# Shaping a minibinder against the copper chaperone PCu(A)C

The binder covers a face of β-strands and neighbouring loops on PCu(A)C, a copper chaperone from Phyllobacteriaceae. Methionines and histidines lie across this surface, with charged residues nearby. The binder, 70 residues long, meets it mainly through a strand and a helix.

Target sequence: MKFVPLRLIAAACLALSGLCRPAFASDVECLEGQVFDVAGCVDLDTVMAEDLQLSGAWVRAMQPGQKVAAAYLTILNRGETADRLVGATTLAASRVEMHEMAIENGVMEMRPVEGGIGIGPGDRVEFKPAGLHFMLAGIGETLLAEDEIEMTLDFEKAGTVVVQFPVREPATIKAHRH

Starting binder: MILKVRLTLNGRLYEAEADVDNPGSAEVRVRLLDPEDNTWYDTDDVLYYDDVDDAIETLEAVIMEADEEQ

A model of the two together, with the target as the first chain:
Amino acid sequence: MKFVPLRLIAAACLALSGLCRPAFASDVECLEGQVFDVAGCVDLDTVMAEDLQLSGAWVRAMQPGQKVAAAYLTILNRGETADRLVGATTLAASRVEMHEMAIENGVMEMRPVEGGIGIGPGDRVEFKPAGLHFMLAGIGETLLAEDEIEMTLDFEKAGTVVVQFPVREPATIKAHRH
Amino acid sequence: MILKVRLTLNGRLYEAEADVDNPGSAEVRVRLLDPEDNTWYDTDDVLYYDDVDDAIETLEAVIMEADEEQ
């Protein structure tokens, strides 16, 4: 019998209660592109820092002549206490700003975020196009698709977190160009 | 349609705009929104974009570059 604790894993992991954790969490179905971990289903590109789950990081590829680039990610606070994203840095740029956008009277009103971004318990904060985003300024070398940059995110509680940001073109939208 | 982006940097309010109904030839211009200065600065650049998010980000970039020249 495979599922009773006794014989399910007789295979490779039995030395010293050295259980394989066979996929008995197979009752847990993860979406495509996720893997099961002790914290449940997580994206393959996920970074964990204390109670924070960081995922979906990317930088939009630069157009010819641009000297800035936008960057995005998602932050999930899985803990019971609030945190705050204070800022970010990267060697790819002289500075990183956080900007937010709202549409008012048909105009895209943008402003720098002051005081950082609060992330309450259970909150999910998305950095996305036409919304909250990073702006990388003073970029020395043009960021092209398939490049990758490293950003350091500064959190009040979690501290400094290093995240890799692949550079992408929004190829799906561009490939749909007629 | 005229796409407009406003952004305040270093105490200065900028507006950039482009006519997005003429793809591949949309000119970009930027101005400082100041009660005492209402000057538009046309650029030699043509807005090239595949979607509205590219256009918005380009206008934001133009503002940031204009502010760095102040």

All structures and binding outcomes here are computed, and none comes from an experiment. Each design mutates the current lead, the best binder so far, and is compared with it.

## 1. L7A+T58Q+M64I

What happens when L7A+T58Q+M64I trims the binder's first strand and alters its helix?

Prediction: The modelled interaction gets stronger, and this design becomes the current lead. Binder Ala7 keeps only target Met110 among leucine's partners, while Ile64 stays against target Val68 and Met135 but leaves His99. Position 58 switches its hydrogen bond from target Gln66 to Arg60. No single mutation can be credited.

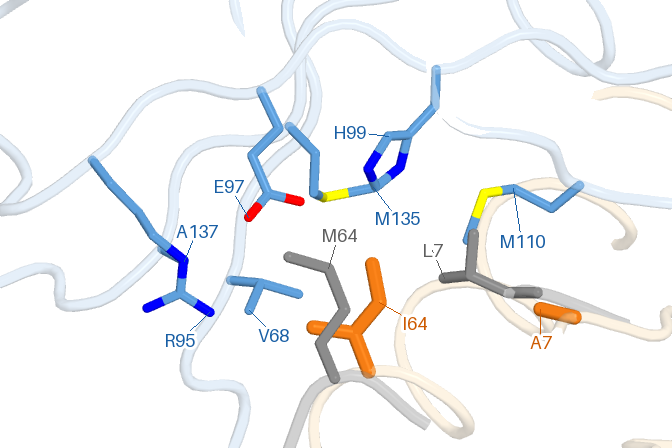
M64I and L7A near target Val68, Met110 and Met135, with old side chains gray, new ones orange and target residues blue. In every panel, a dashed line is a polar contact in that particular model; the text counts only contacts that most of the models share.

## 2. E36P+E60H

How does the binder fare when E36P+E60H removes two negative charges?

Prediction: It ranks higher, and both mutations carry forward. Binder His60 lies against target His99, Met110 and Met135, keeping glutamate's hydrogen bond to His133 but not to His99. A ring may suit these methionines better than a carboxylate does. Binder loop position 36 has no lasting contact in either form, though an indirect effect is possible.

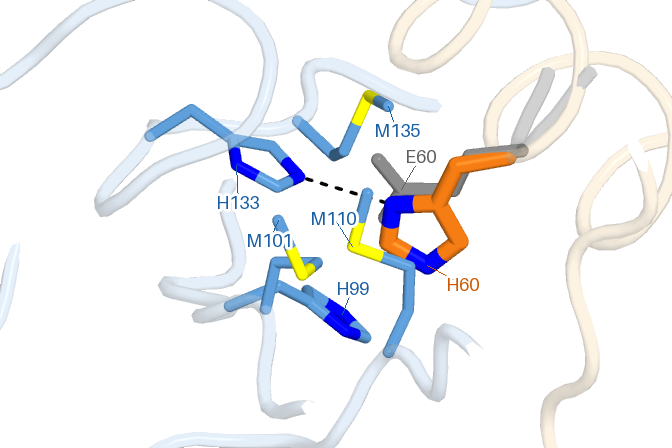
E60H among target His99, Met110, His133 and Met135.

## 3. D53T+I64Q

Do the neutral, polar side chains of D53T+I64Q suit the helix?

Prediction: The design ranks far lower and is set aside. Binder Thr53 keeps target Ala130 but loses Pro129. Binder Gln64 still meets target Val68 and Met135, so the cost may partly come from placing an amide against nonpolar groups.

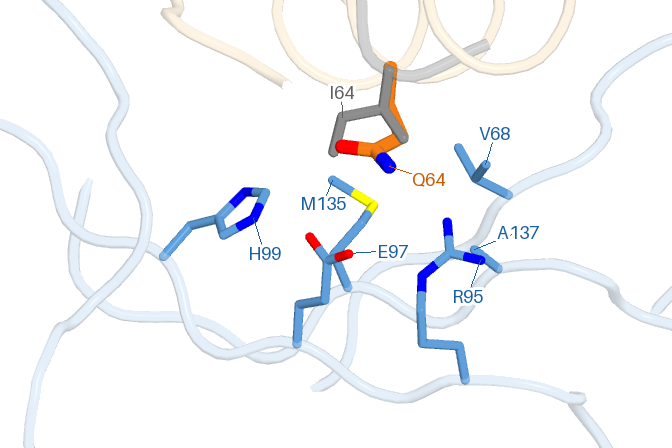
I64Q beside target Val68 and Met135.

## 4. A7M+Y48K

What follows when A7M+Y48K puts long, flexible side chains on two strands?

Prediction: Binding is predicted to worsen, so the current lead stays. Binder Met7 reaches target Met110 and Pro112. Binder Lys48 preserves tyrosine's backbone hydrogen bonds but loses target Thr172 and His176, suggesting that the ring and its hydroxyl matter against that target helix.

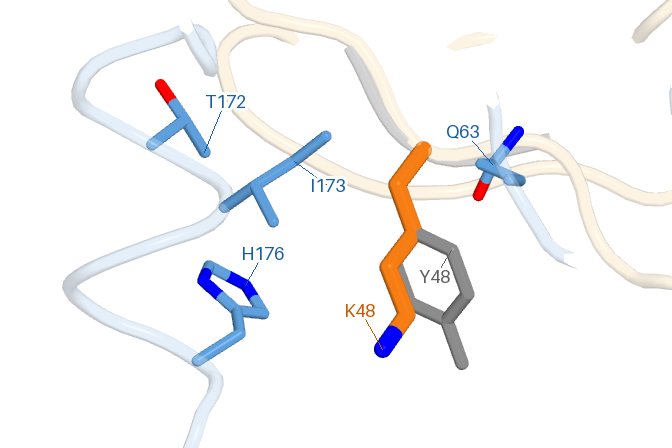
Y48K beside target Thr172, Ile173 and His176.

## 5. R6G+D50E

Where does R6G+D50E rank, with one side chain removed and another lengthened?

Prediction: It ranks lower and is dropped. Binder Gly6 keeps the backbone pairing with target Met108 and Met110 but loses Val107. In the binder's loop, Glu50 gives up aspartate's hydrogen bonds to target Thr172, perhaps because it is too long.

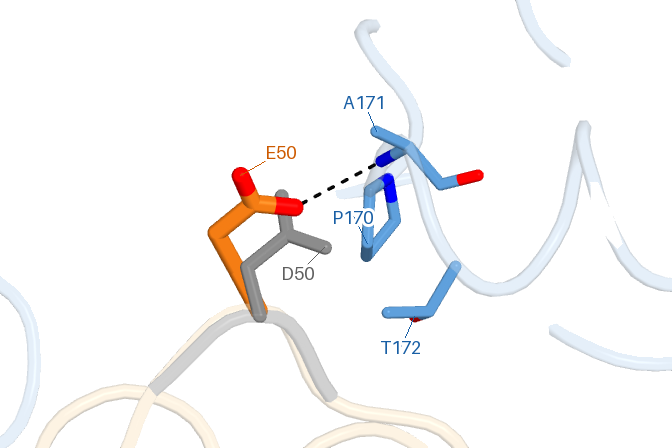
D50E near target Pro170, Ala171 and Thr172.

## 6. K4Y+D53I+E68Y

What if K4Y+D53I+E68Y exchanges charges for bulk?

Prediction: The design underperforms heavily in silico and is discarded. In the current lead, binder Lys4 grazes target Met108, binder Asp53 rests on target Pro129 and Ala130, and binder Glu68 forms a salt bridge with target Arg95. The variant cannot be placed reliably, so its contacts offer no explanation.

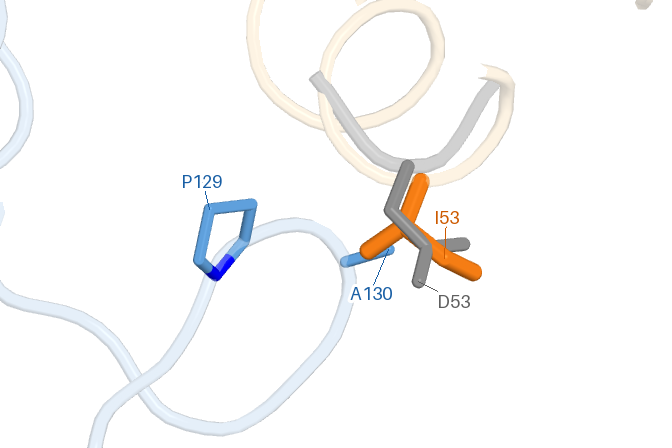
D53I overlaid on the earlier design's pose, near target Pro129 and Ala130.

## 7. E57Q+E69R

How does the complex respond as E57Q+E69R makes the helix less acidic?

Prediction: The modelled interaction gets much weaker, and neither mutation is kept. Binder Gln57 holds target Ala70 and His133 but loses Tyr72, Pro129, Ala130 and Met135. The binder shifts, breaking its backbone hydrogen bonds to target Arg60 and Gln63. Binder position 69 makes no stable contact before or after.

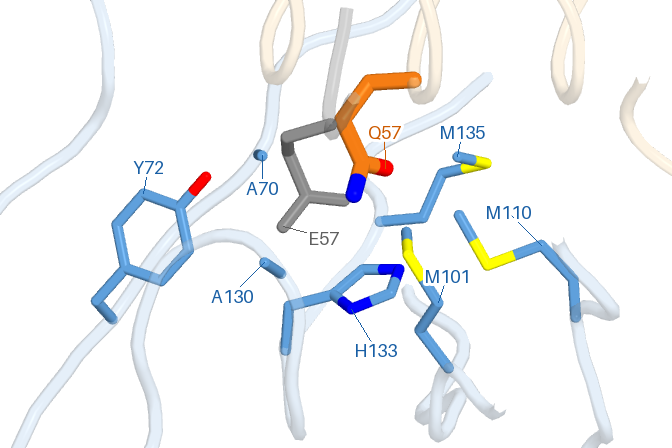
E57Q near target Ala70, Tyr72 and His133.

## 8. P23E+E57D+H60R

What comes of rearranging charges with P23E+E57D+H60R?

Prediction: This design ranks far below the current lead, which stands. The shorter binder Asp57 retains target Tyr72 and Pro129 but no longer reaches His133. Binder Arg60 leaves target His99 and Met135 for Met101 and the Gly131 backbone, and binder position 23 loses its light touch on target Thr172. Any of these could contribute.

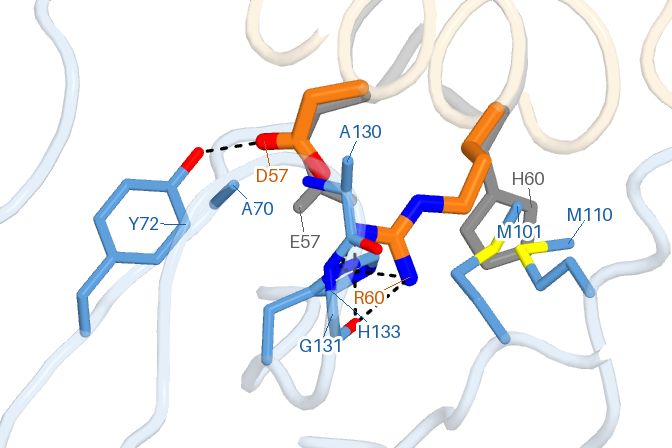
E57D and H60R near target Tyr72, Met101, Gly131 and His133.

## 9. G24A+D45G

Does it matter that G24A+D45G removes one glycine and introduces another?

Prediction: Modelled binding is about the same, and the current lead remains. Binder Ala24 sits more fully against target Thr172, while position 45 loses a faint contact with target Pro64. Both changes appear peripheral.

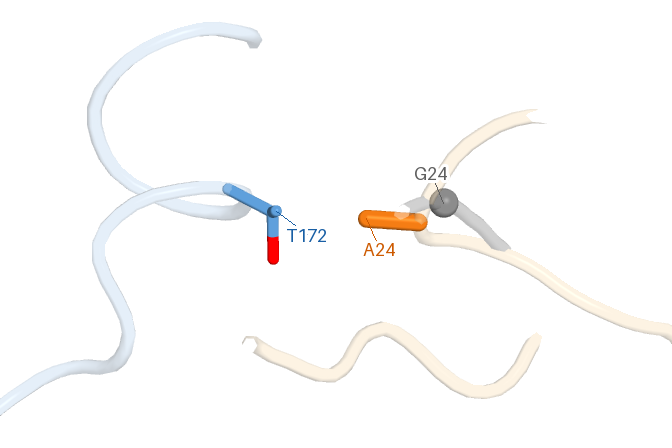
G24A beside target Thr172.

## 10. G24L+Y49T+D50Y

What happens when G24L+Y49T+D50Y redistributes bulky side chains?

Prediction: The mutations are predicted to destabilize the complex greatly and are left behind. In the current lead, binder Tyr49 hydrogen-bonds through its backbone to target Thr172, and binder Asp50 bonds to target Ala171 and Thr172. Larger residues may crowd this site, but the variant has no dependable pose to check.

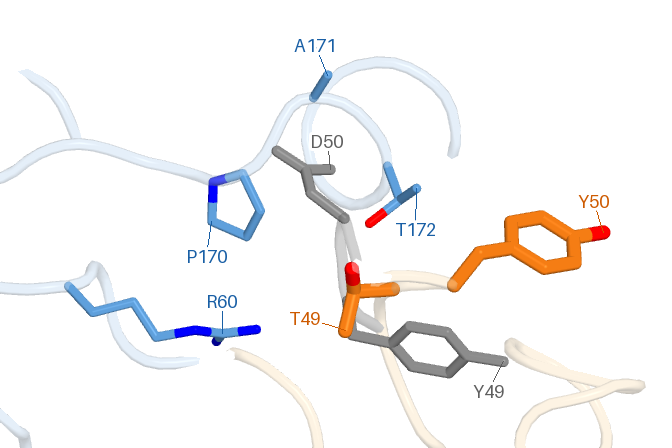
D50Y and Y49T overlaid on the earlier design's pose, near target Pro170, Ala171 and Thr172.

## 11. D53F+E57T

How does the helix take the ring and the short branch of D53F+E57T?

Prediction: The design is predicted to bind far worse and is dropped. Binder Phe53 loses target Pro129, and binder Thr57 only brushes target Val68, Ala70 and Met135 as the pose moves. Threonine is probably too short to span the space glutamate occupies.

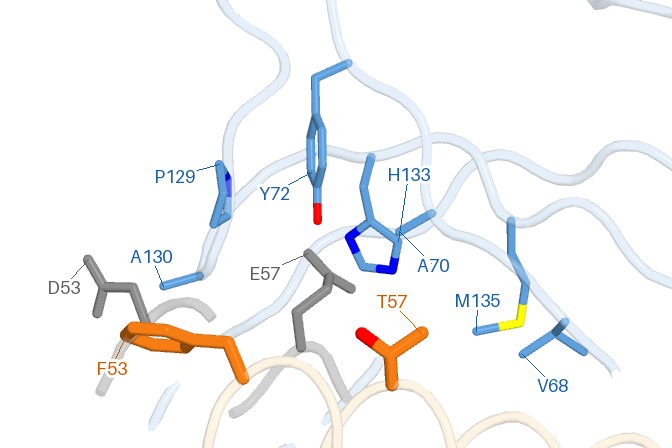
E57T and D53F near target Ala70, Pro129, Ala130 and His133.

## 12. I56V+E69S

What is the effect of shortening two helix side chains with I56V+E69S?

Prediction: The ranking hardly moves, so the current lead is retained. Binder Val56 meets target Met108 and Ala130 as isoleucine does, and binder position 69 still has no regular partner. The lost carbon at 56 seems dispensable.

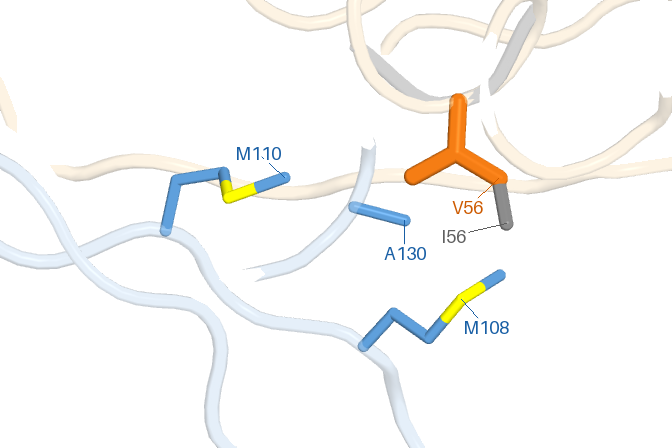
I56V near target Met108 and Ala130.

## 13. I56L+A61R

What if I56L+A61R moves a branch point and adds a long, positive side chain?

Prediction: The design underperforms in silico and is not kept. Binder Leu56 keeps the same partners, while Arg61 adds target Gln66 to alanine's contact with Val68. Elsewhere, hydrogen bonds to target Gln63 and His176 disappear, possibly the price of accommodating arginine.

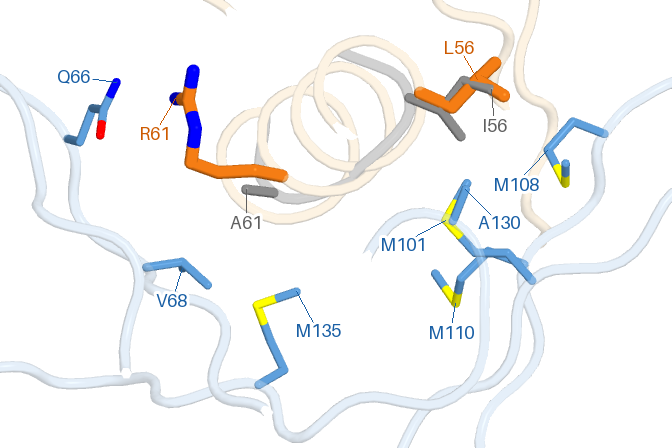
I56L and A61R near target Gln66, Val68, Met108 and Ala130.

## 14. V46P+I64F

How does V46P+I64F fare, with proline in a loop and an aromatic ring on the helix?

Prediction: The pair is predicted to stabilize the complex, and the design becomes the current lead. Binder Phe64 keeps target Val68 and Met135 and extends to Glu97, His99 and Ala137, plausibly filling the patch better. Binder Pro46 preserves the backbone hydrogen bond to target Gln63 and may also help by stiffening its loop.

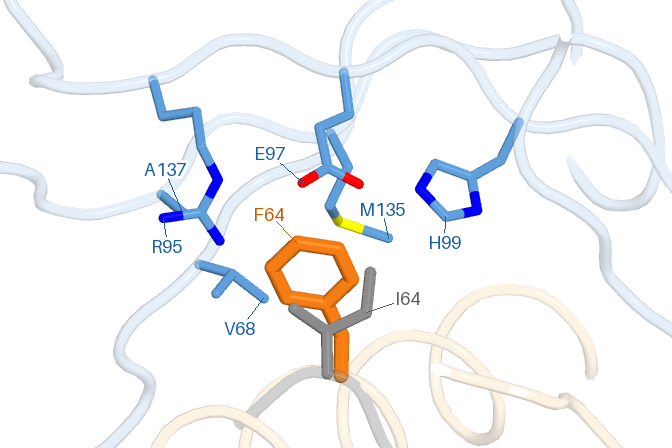
I64F among target Val68, Glu97, His99, Met135 and Ala137.

## 15. K4R+E57M

What results when K4R+E57M keeps a positive charge and removes a negative one?

Prediction: The design outperforms the current lead in silico and replaces it. Binder Arg4, like lysine, only skims target Met108. Binder Met57 gives up glutamate's hydrogen bonds yet still touches both target Pro129 and His133, which glutamine, aspartate and threonine do not. That reach without the cost of burying a charge may explain the gain, though E57M is never tested alone.

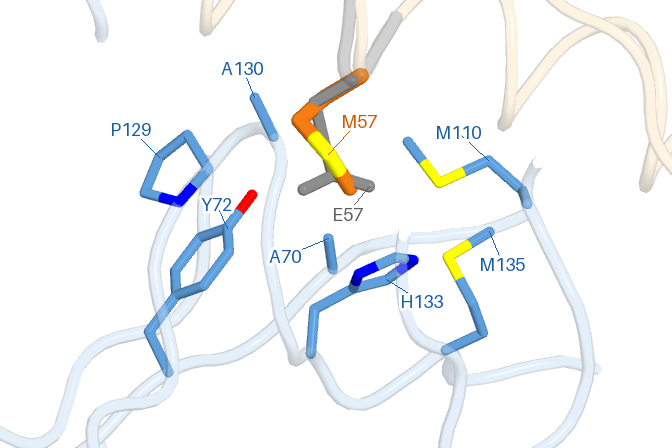
E57M near target Tyr72, Pro129 and His133.

## 16. Y48D+E68L

What happens when Y48D+E68L adds an acid to a strand and takes one from the helix?

Prediction: The design ranks far lower and is set aside. Aspartate lacks the ring that binder Tyr48 lays against target Thr172, Ile173 and His176, and leucine cannot form binder Glu68's salt bridge to target Arg95. Either loss could matter, but no trustworthy pose emerges to show it.

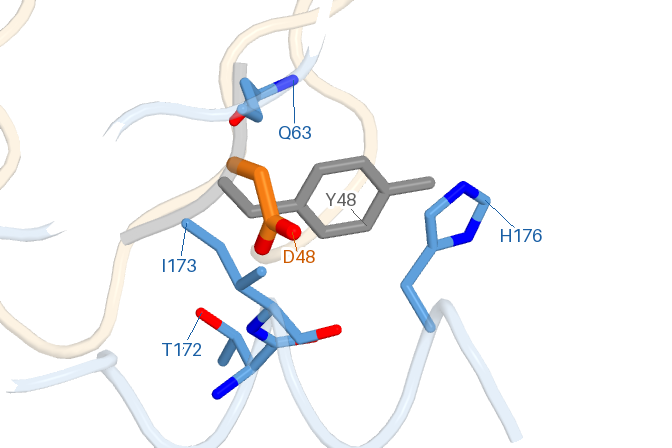
Y48D overlaid on the earlier design's pose, near target Gln63, Thr172, Ile173 and His176.

## What this target wants from a binder

Design 15 is the best overall and ranks far above the start. It carries K4R+L7A+E36P+V46P+E57M+T58Q+E60H+M64F.

Final binder: MILRVRATLNGRLYEAEADVDNPGSAEVRVRLLDPPDNTWYDTDDPLYYDDVDDAIMQLHAVIFEADEEQ

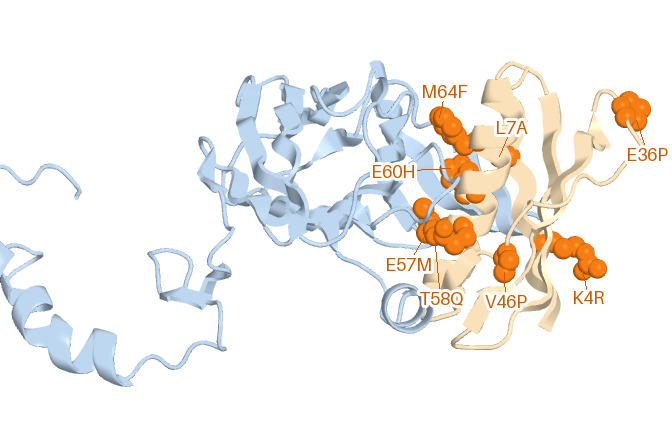
The final complex, with the target pale blue, the binder pale orange and side chains that differ from the start as orange spheres.

On the binder's helix, the predictions favor a large nonpolar side chain at 64 against target Val68 and Met135, with phenylalanine the best tried. They also favor histidine at 60 among the target's histidines and methionines, and a long side chain such as methionine at 57, spanning target Pro129 and His133.

Around that centre, favored designs pair the backbone of binder residue 6 with target Met108 and Met110, and hold the target's terminal helix with binder Tyr48 and Asp50. They also retain binder Asp53 and the salt bridge from binder Glu68 to target Arg95.

The predictions argue against glutamine at binder position 64, short residues or glutamine at 57, charged residues at 48, larger residues at 50, and arginine at 60 or 61. Because every design combines mutations, each of these preferences remains an inference.